# A review of minibinder variants against phosphocarrier protein HPr

The binder covers a patch of helices and adjoining loops on phosphocarrier protein HPr from Fibrobacterota. Much of this surface is nonpolar, made of methionine, leucine, isoleucine, valine and alanine, with polar and charged groups alongside.

Target sequence: MITKIFTVSNKLGIHARPAGMIVDITGQAKSDVSIVFEGSKANAKSILNVMMLAIPAGSEVKFEIDGDDEELVVQQLEKLFDDHFNEEPC

The starting design is a 91-residue minibinder: QSRILRTVKLMRRLAEERGFYELAQFLEALIKAYEDFVEYGEGVLIIGGHPFAIDDEAFETIADHAAKEFYNNNRDDPLAKLILDLWRAAQ

Co-folded model of the target and the binder:
Amino acid sequence: MITKIFTVSNKLGIHARPAGMIVDITGQAKSDVSIVFEGSKANAKSILNVMMLAIPAGSEVKFEIDGDDEELVVQQLEKLFDDHFNEEPC
Amino acid sequence: QSRILRTVKLMRRLAEERGFYELAQFLEALIKAYEDFVEYGEGVLIIGGHPFAIDDEAFETIADHAAKEFYNNNRDDPLAKLILDLWRAAQ
């Protein structure tokens, strides 16, 4: 299992488009993927569960990734967060 | 766009007729938020008590993932595959 903390650096935070980009990665993963924000834990494979966390810009979020492809999933998520979801950075 | 909206309305109806009431209720709310966006320039969907603005991109993104997640969670029901196939054909 890999645990990784990312910073939400796009100006608008985790609205539908970034949530969809996350789920595009996690939905194809063989690993179990959880996203944790402010004590709430959600299935990162569900766009509604990701959106329900209502993660604002500037937040730190934790991913818990457990499975055979966990290293690939972490790399894909790192790129996504580093690129600010291809949105204006804050 | 009207093709996309008509398809999501069909998805909601099929979900309701088959007894997938949570999906049907969610799609009904999504449709209303999108119709408000089209008519008034502003549409809002409440998820977990939080408001999210619904425009063309948000509508399509949420509908796409709802169809895929529904299929993945209901692979034993031919309706789930039909819903996903209808959605893909409309894009």
């Amino acid at each position: 299992m890999i645990t990784k903390i990312f910073t939400v650096s796009n100006k608008l935070g985790i609205h539908a488009r970034p949530a969809g980009m996350i789920v595009d990665i996690t939905g194809q993963a063989k690993s179990d993927v959880s996203i944790v924000f402010e004590g709430s834990k959600a299935n990162a494979k569900s766009i509604l569960n990701v959106m329900m966390l209502a993660i604002p810009a500037g937040s730190e979020v934790k991913f818990e990734i457990d499975g055979d492809d966990e290293e690939l999933v972490v790399q894909q998520l790192e790129k996504l967060f580093d690129d600010h979801f291809n949105e204006e950075p804050c | 766009q009207s093709r996309i909206l008509r398809t999501v309305k069909l998805m909601r109806r099929l979900a309701e007729e088959r007894g997938f009431y949570e999906l049907a209720q969610f799609l009904e709310a999504l449709i209303k938020a999108y119709e408000d966006f089209v008519e008034y320039g502003e549409g809002v969907l409440i998820i977990g008590g939080h408001p999210f603005a619904i425009d063309d991109e948000a509508f399509e993104t949420i509908a796409d993932h709802a169809a895929k997640e529904f299929y993945n969670n209901n692979r034993d029901d031919p309706l789930a595959k039909l819903i996903l196939d209808l959605w893909r054909a409309a894009q």

All structures and effects on binding described here are computed by a predictive model, and none is measured in a laboratory.

At the start, the binder meets HPr with F26 on helix 2, I47 on strand 1, H50 and F52 on strand 2, and E57, I62, H65 and E69 on helix 3. Each round changes the reference, meaning the best design so far, and is judged against it.

## Round 1: E69Q

Binder E69, on helix 3, rests against target S46 and hydrogen-bonds to it and to the backbone of target I47. The E69Q variant is predicted to lose much of its affinity.

The model cannot place this variant on the target with confidence. Glutamine keeps the length of glutamate but swaps its carboxylate for a neutral amide, which suggests that the site needs a charged hydrogen-bond acceptor.

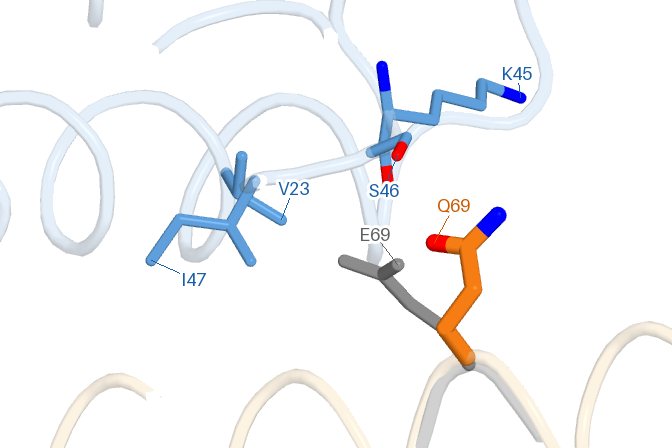
E69Q is laid onto the earlier design's pose, with the old side chain in gray, the new one in orange, and target V23, K45, S46 and I47 in blue. In every panel, a dashed line is a polar contact in that particular model; only those that persist from model to model count as bonds in the text.

## Round 2: F52N

Binder F52, on strand 2, lays its ring against target H15, M51 and A54. With F52N under evaluation, the result is a far looser predicted binder than the reference.

N52 still touches target H15 and M51 and adds a hydrogen bond to the backbone of A16, but leaves A54. Binder H65 trades packing against target G20 for D24, and binder E69 loses its bond to the target I47 backbone. The new polar contact apparently cannot repay the loss of a broad nonpolar face.

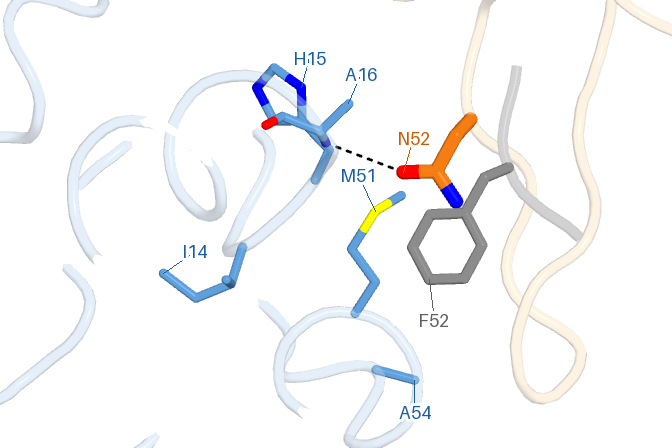
F52N is shown with target I14, H15, A16, M51 and A54.

## Round 3: H65Q

Binder H65, on helix 3, fits against target G20, V23 and I47 while hydrogen-bonding to D24 and the backbone of G20. For H65Q, the computed binding verdict is strongly unfavorable.

No reliable bound arrangement emerges. Glutamine can form hydrogen bonds, but its flexible chain probably cannot reproduce the combined packing and bonding geometry of the histidine ring.

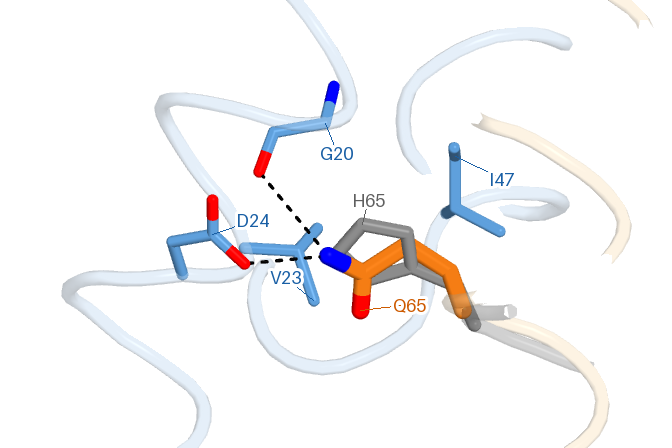
H65Q is shown with target G20, V23, D24 and I47.

## Round 4: H65Y

Tyrosine replaces binder H65, whose ring links target G20 and D24. H65Y is flagged for a large predicted loss of affinity.

The variant's position on HPr is uncertain, so its contacts cannot be read. An aromatic ring alone seems insufficient: tyrosine is longer than histidine and carries its polar group in a different place.

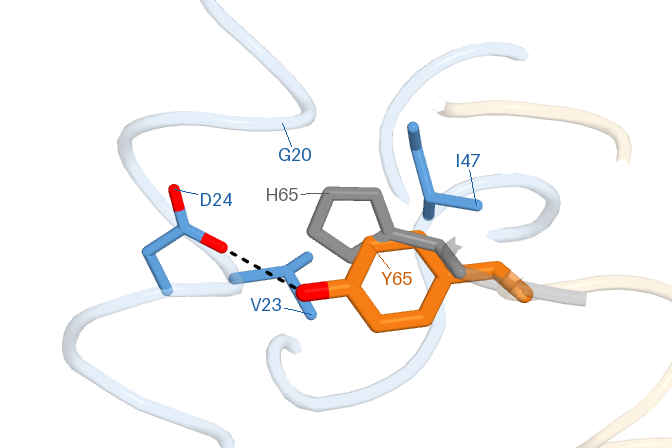
H65Y appears beside target G20, V23, D24 and I47.

## Round 5: F52K

Lysine replaces the binder ring that covers target H15, M51 and A54. The F52K variant is expected to bind far less tightly than the reference.

The prediction offers no dependable complex. A flexible, positively charged chain is plausibly a poor match for the nonpolar surface of target M51 and A54.

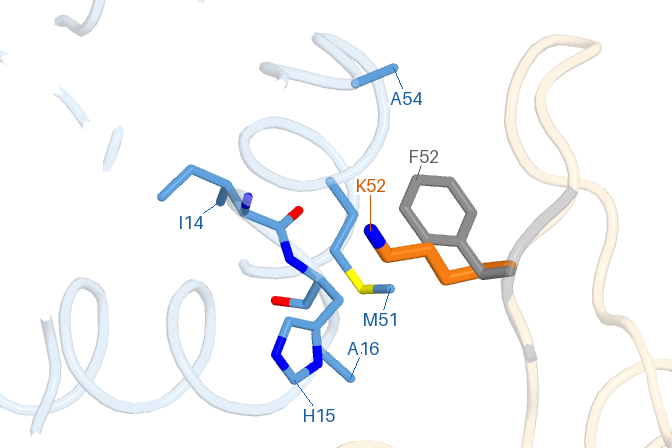
F52K is laid onto the earlier design's pose, near target H15, A16, M51 and A54.

## Round 6: F52L

This change puts an aliphatic side chain where binder F52 meets target H15, M51 and A54. The F52L variant suffers a large drop in predicted affinity.

Its placement on the target is unresolved. Leucine is nonpolar too, so the likely lesson is that this site also depends on the reach or flat shape of phenylalanine.

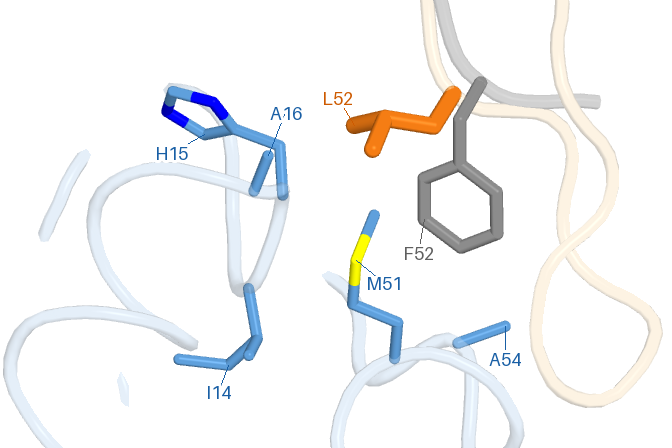
F52L is overlaid on the earlier design's pose, with target H15, A16, M51 and A54.

## Round 7: E69V

Valine takes the place of binder E69, the hydrogen-bond partner of target S46 and the I47 backbone. Evaluating E69V gives a much weaker modelled binder than the reference.

There is no trustworthy pose to inspect. Valine's side chain cannot accept hydrogen bonds, and its branching is unfavorable in helices, so either property may contribute.

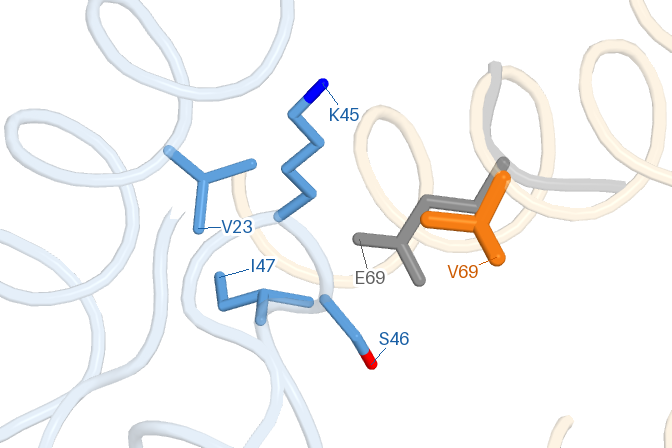
E69V is laid onto the earlier design's pose, beside target V23, K45, S46 and I47.

## Round 8: E69G

Glycine removes the binder side chain that reaches target S46 and I47. On E69G, the predicted verdict is heavily unfavorable, and the starting design remains the reference.

The model does not settle on a binding mode. Glycine adds no bulk, so missing carboxylate contacts are a likelier cause than crowding, perhaps along with a less stable helix 3.

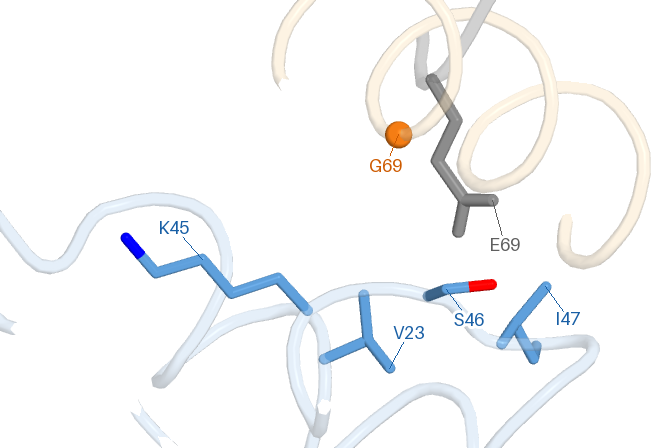
E69G is shown with target V23, K45, S46 and I47.

## Round 9: F26S

Binder F26, on helix 2, leans against target L48. F26S is flagged for a predicted affinity gain, and the change is carried forward in the new reference.

S26 only grazes target L48, so the contacts do not explain the gain. One possibility is that the large ring crowds this part of the interface and a small side chain lets the binder sit more easily.

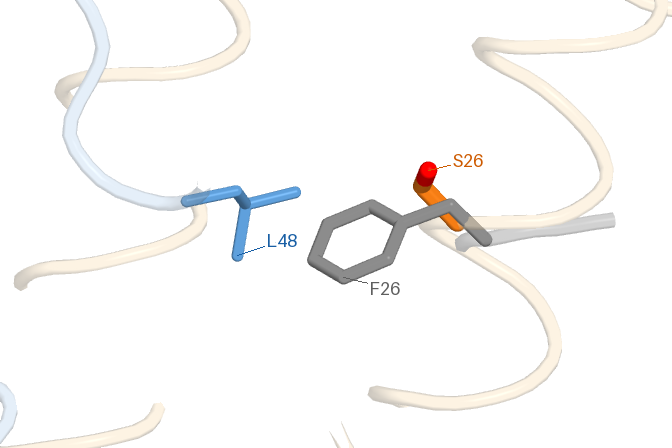
F26S is shown next to target L48.

## Round 10: E69L

In the new reference, binder E69 touches target S46 and hydrogen-bonds to the target I47 backbone. By prediction, the E69L variant should bind far less tightly.

L69 still contacts target S46, but the backbone bond is gone and the binder shifts on the target. As with glutamine, valine and glycine, the missing carboxylate is the simplest explanation.

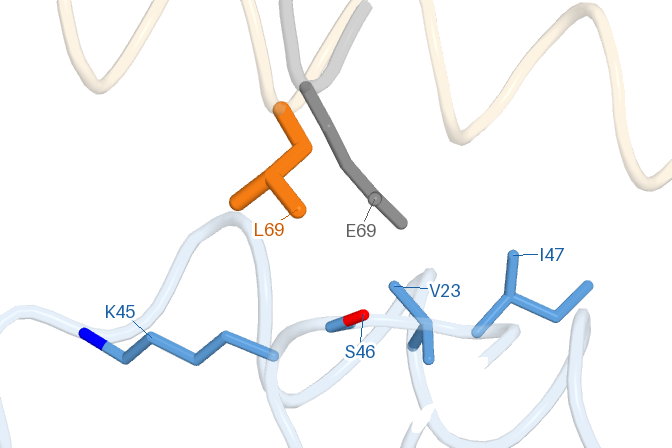
E69L appears with target V23, K45, S46 and I47.

## Round 11: H65V

Binder H65 still bonds to target G20 and D24 and lies against target V23 and I47. The H65V variant loses a great deal of computed affinity.

No well-defined complex is obtained. Valine might suit the nonpolar neighbors, but it is short and has no polar group, so it probably cannot span the site as histidine does.

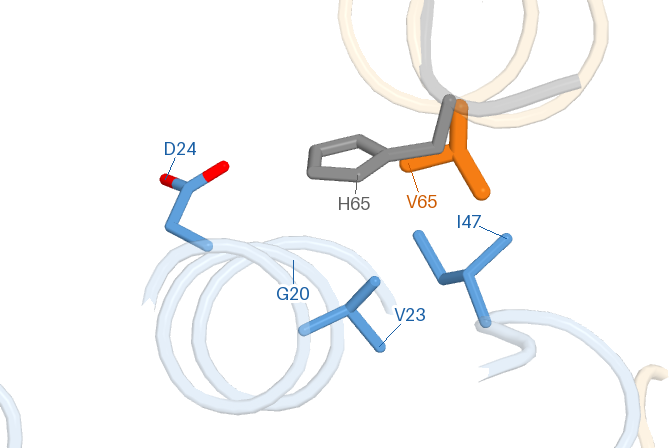
H65V is overlaid on the earlier design's pose, with target G20, V23, D24 and I47.

## Round 12: H65F

Phenylalanine replaces binder H65, keeping a flat ring but removing the nitrogens that bond to target G20 and D24. When H65F is evaluated, it comes out as a far looser predicted binder than the reference.

Its docking is too uncertain to interpret. Taken with glutamine, tyrosine and valine, the result suggests that the site needs a compact ring and hydrogen bonding together.

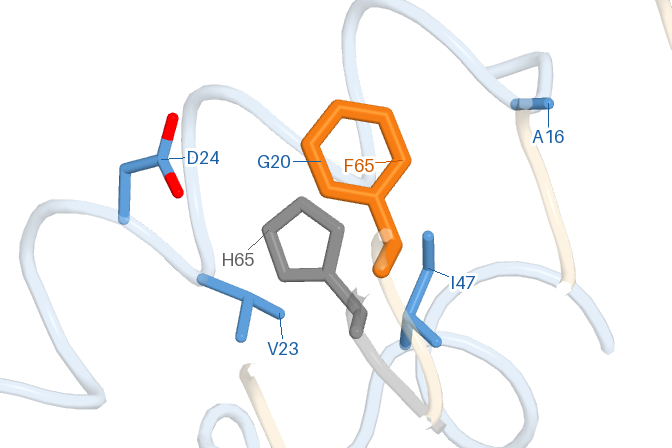
H65F is shown with target A16, G20, V23, D24 and I47.

## Round 13: F52S

Serine replaces binder F52 over target H15, M51 and A54. Looking at F52S, the modelled binding verdict is sharply unfavorable.

S52 retains only a glancing contact with target M51. The small side chain probably leaves this surface uncovered, in keeping with the idea that asparagine, lysine and leucine also lack the necessary broad face.

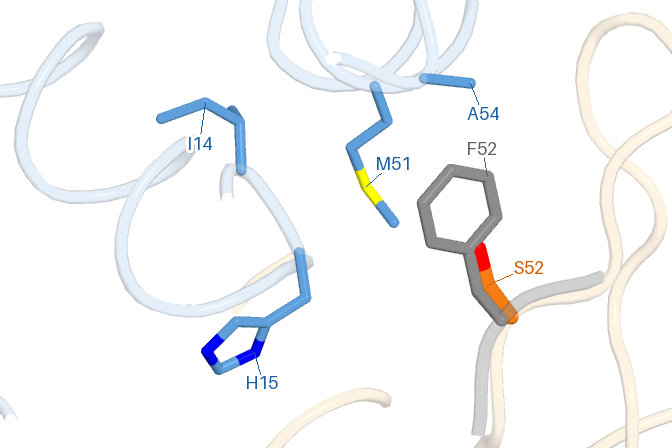
F52S is shown with target I14, H15, M51 and A54.

## Round 14: I47L and T61I

Binder I47, on strand 1, contacts target M51 and M52, while binder T61, on helix 3, only brushes target A16, G20 and I47. Together, I47L and T61I are flagged for a predicted gain in affinity, and both join F26S in the reference.

Binder L47 keeps the methionine contacts and also reaches target L48, and binder I61 settles against target R17. Binder E69 gains a hydrogen bond to target S46 and loses the one to the target I47 backbone. Fuller nonpolar packing is a reasonable explanation, but neither change is tested alone, so neither can take the credit.

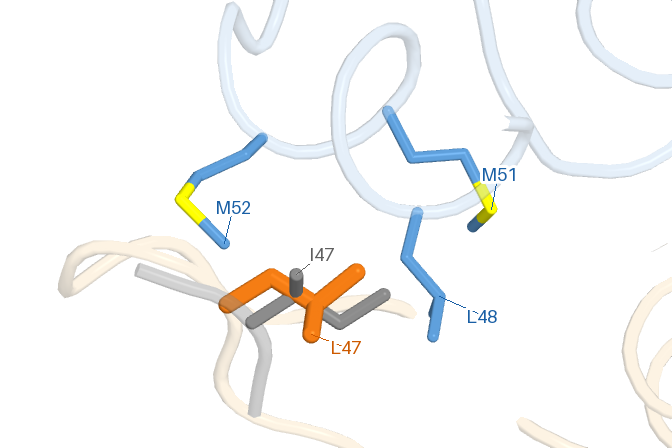
Binder change I47L is shown with target L48, M51 and M52.

## Round 15: L23I

Binder L23, on helix 2, makes marginal contact with target L48. The L23I variant is expected to bind about as well as the reference, and the change is not kept.

I23 has no consistent contact with HPr, and binder F52 loses its packing against target H15. Position 23 seems peripheral enough to accept either isomer.

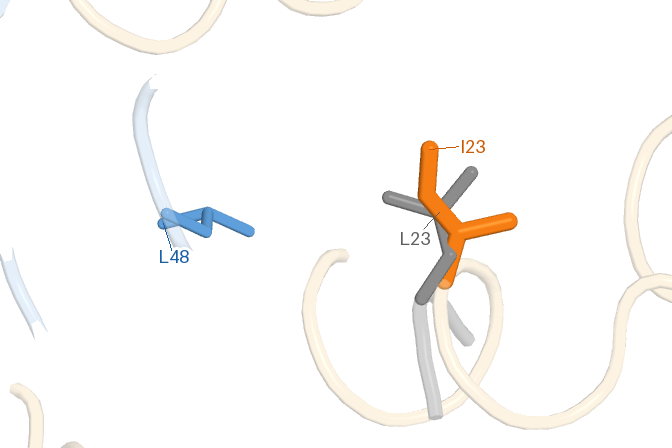
L23I is shown with target L48.

## Round 16: I4P

Binder I4, on helix 1, has no sustained contact with the target. The I4P variant gains predicted affinity and becomes the reference.

P4 also stays off the target, although binder S26 now rests against target L48. Proline may alter the beginning of helix 1 and indirectly adjust the fit, but the contacts do not establish a cause.

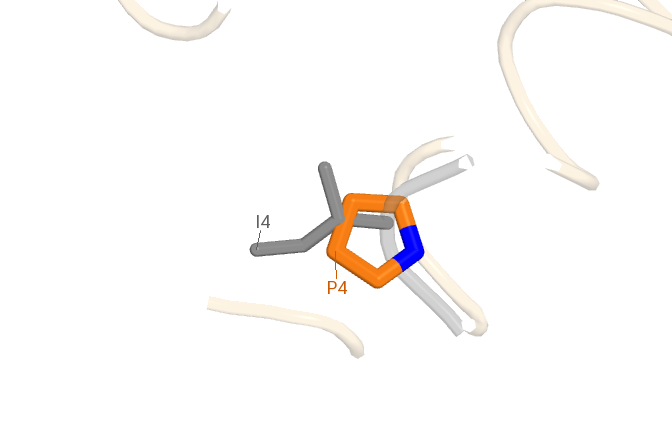
I4P is shown with no target residue close enough to be drawn.

## Round 17: H50S

Binder H50, on strand 2, lies against target A54. With H50S under evaluation, the result is about as tight a predicted binder as the reference, which keeps H50.

S50 scarcely reaches target A54. The histidine's packing there therefore appears to contribute little.

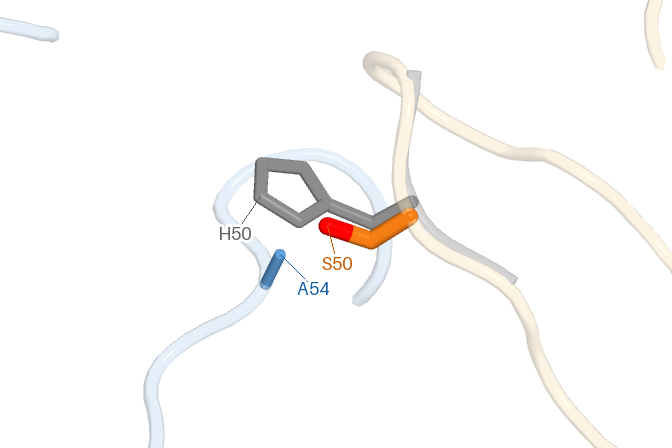
H50S is shown beside target A54.

## The design with I4P, F26S, I47L and T61I

The best design overall carries I4P, F26S, I47L and T61I: QSRPLRTVKLMRRLAEERGFYELAQSLEALIKAYEDFVEYGEGVLILGGHPFAIDDEAFEIIADHAAKEFYNNNRDDPLAKLILDLWRAAQ

Its predicted binding ranks far above that of the start, and its interface is modelled with confidence. In this complex, binder I61 contacts target A16 and R17, and binder I62 contacts target A16, L48 and M51. Binder E69 touches target S46 and again hydrogen-bonds to the target I47 backbone.

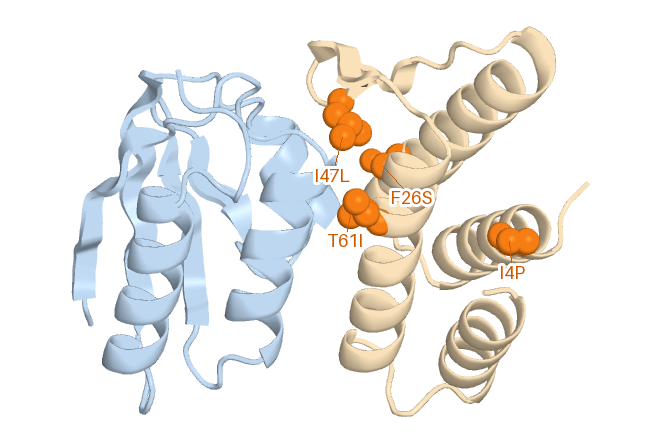
The whole final complex is shown with the target in pale blue, the binder in pale orange, and the side chains that differ from the start as orange spheres.

## What HPr wants from a binder

The predictions favor an interface carried by binder F52, H65 and E69. Position 52 is best served by a broad aromatic face over target H15, M51 and A54. Position 65 favors histidine, which packs against target V23 and I47 while bonding to D24 and the G20 backbone. Position 69 favors a carboxylate directed at target S46 and the I47 backbone. Every replacement tried at these positions costs much predicted affinity, so even conservative changes such as F52L, H65Q and E69Q are best avoided.

Around that core, the predictions favor binder L47 and I61 as a pair, giving aliphatic packing from target L48, M51 and M52 across to A16 and R17. They prefer proline to isoleucine at binder position 4, for unclear reasons, and are indifferent to L23I and H50S. At binder position 26, beside target L48, they favor a small serine over a bulky phenylalanine.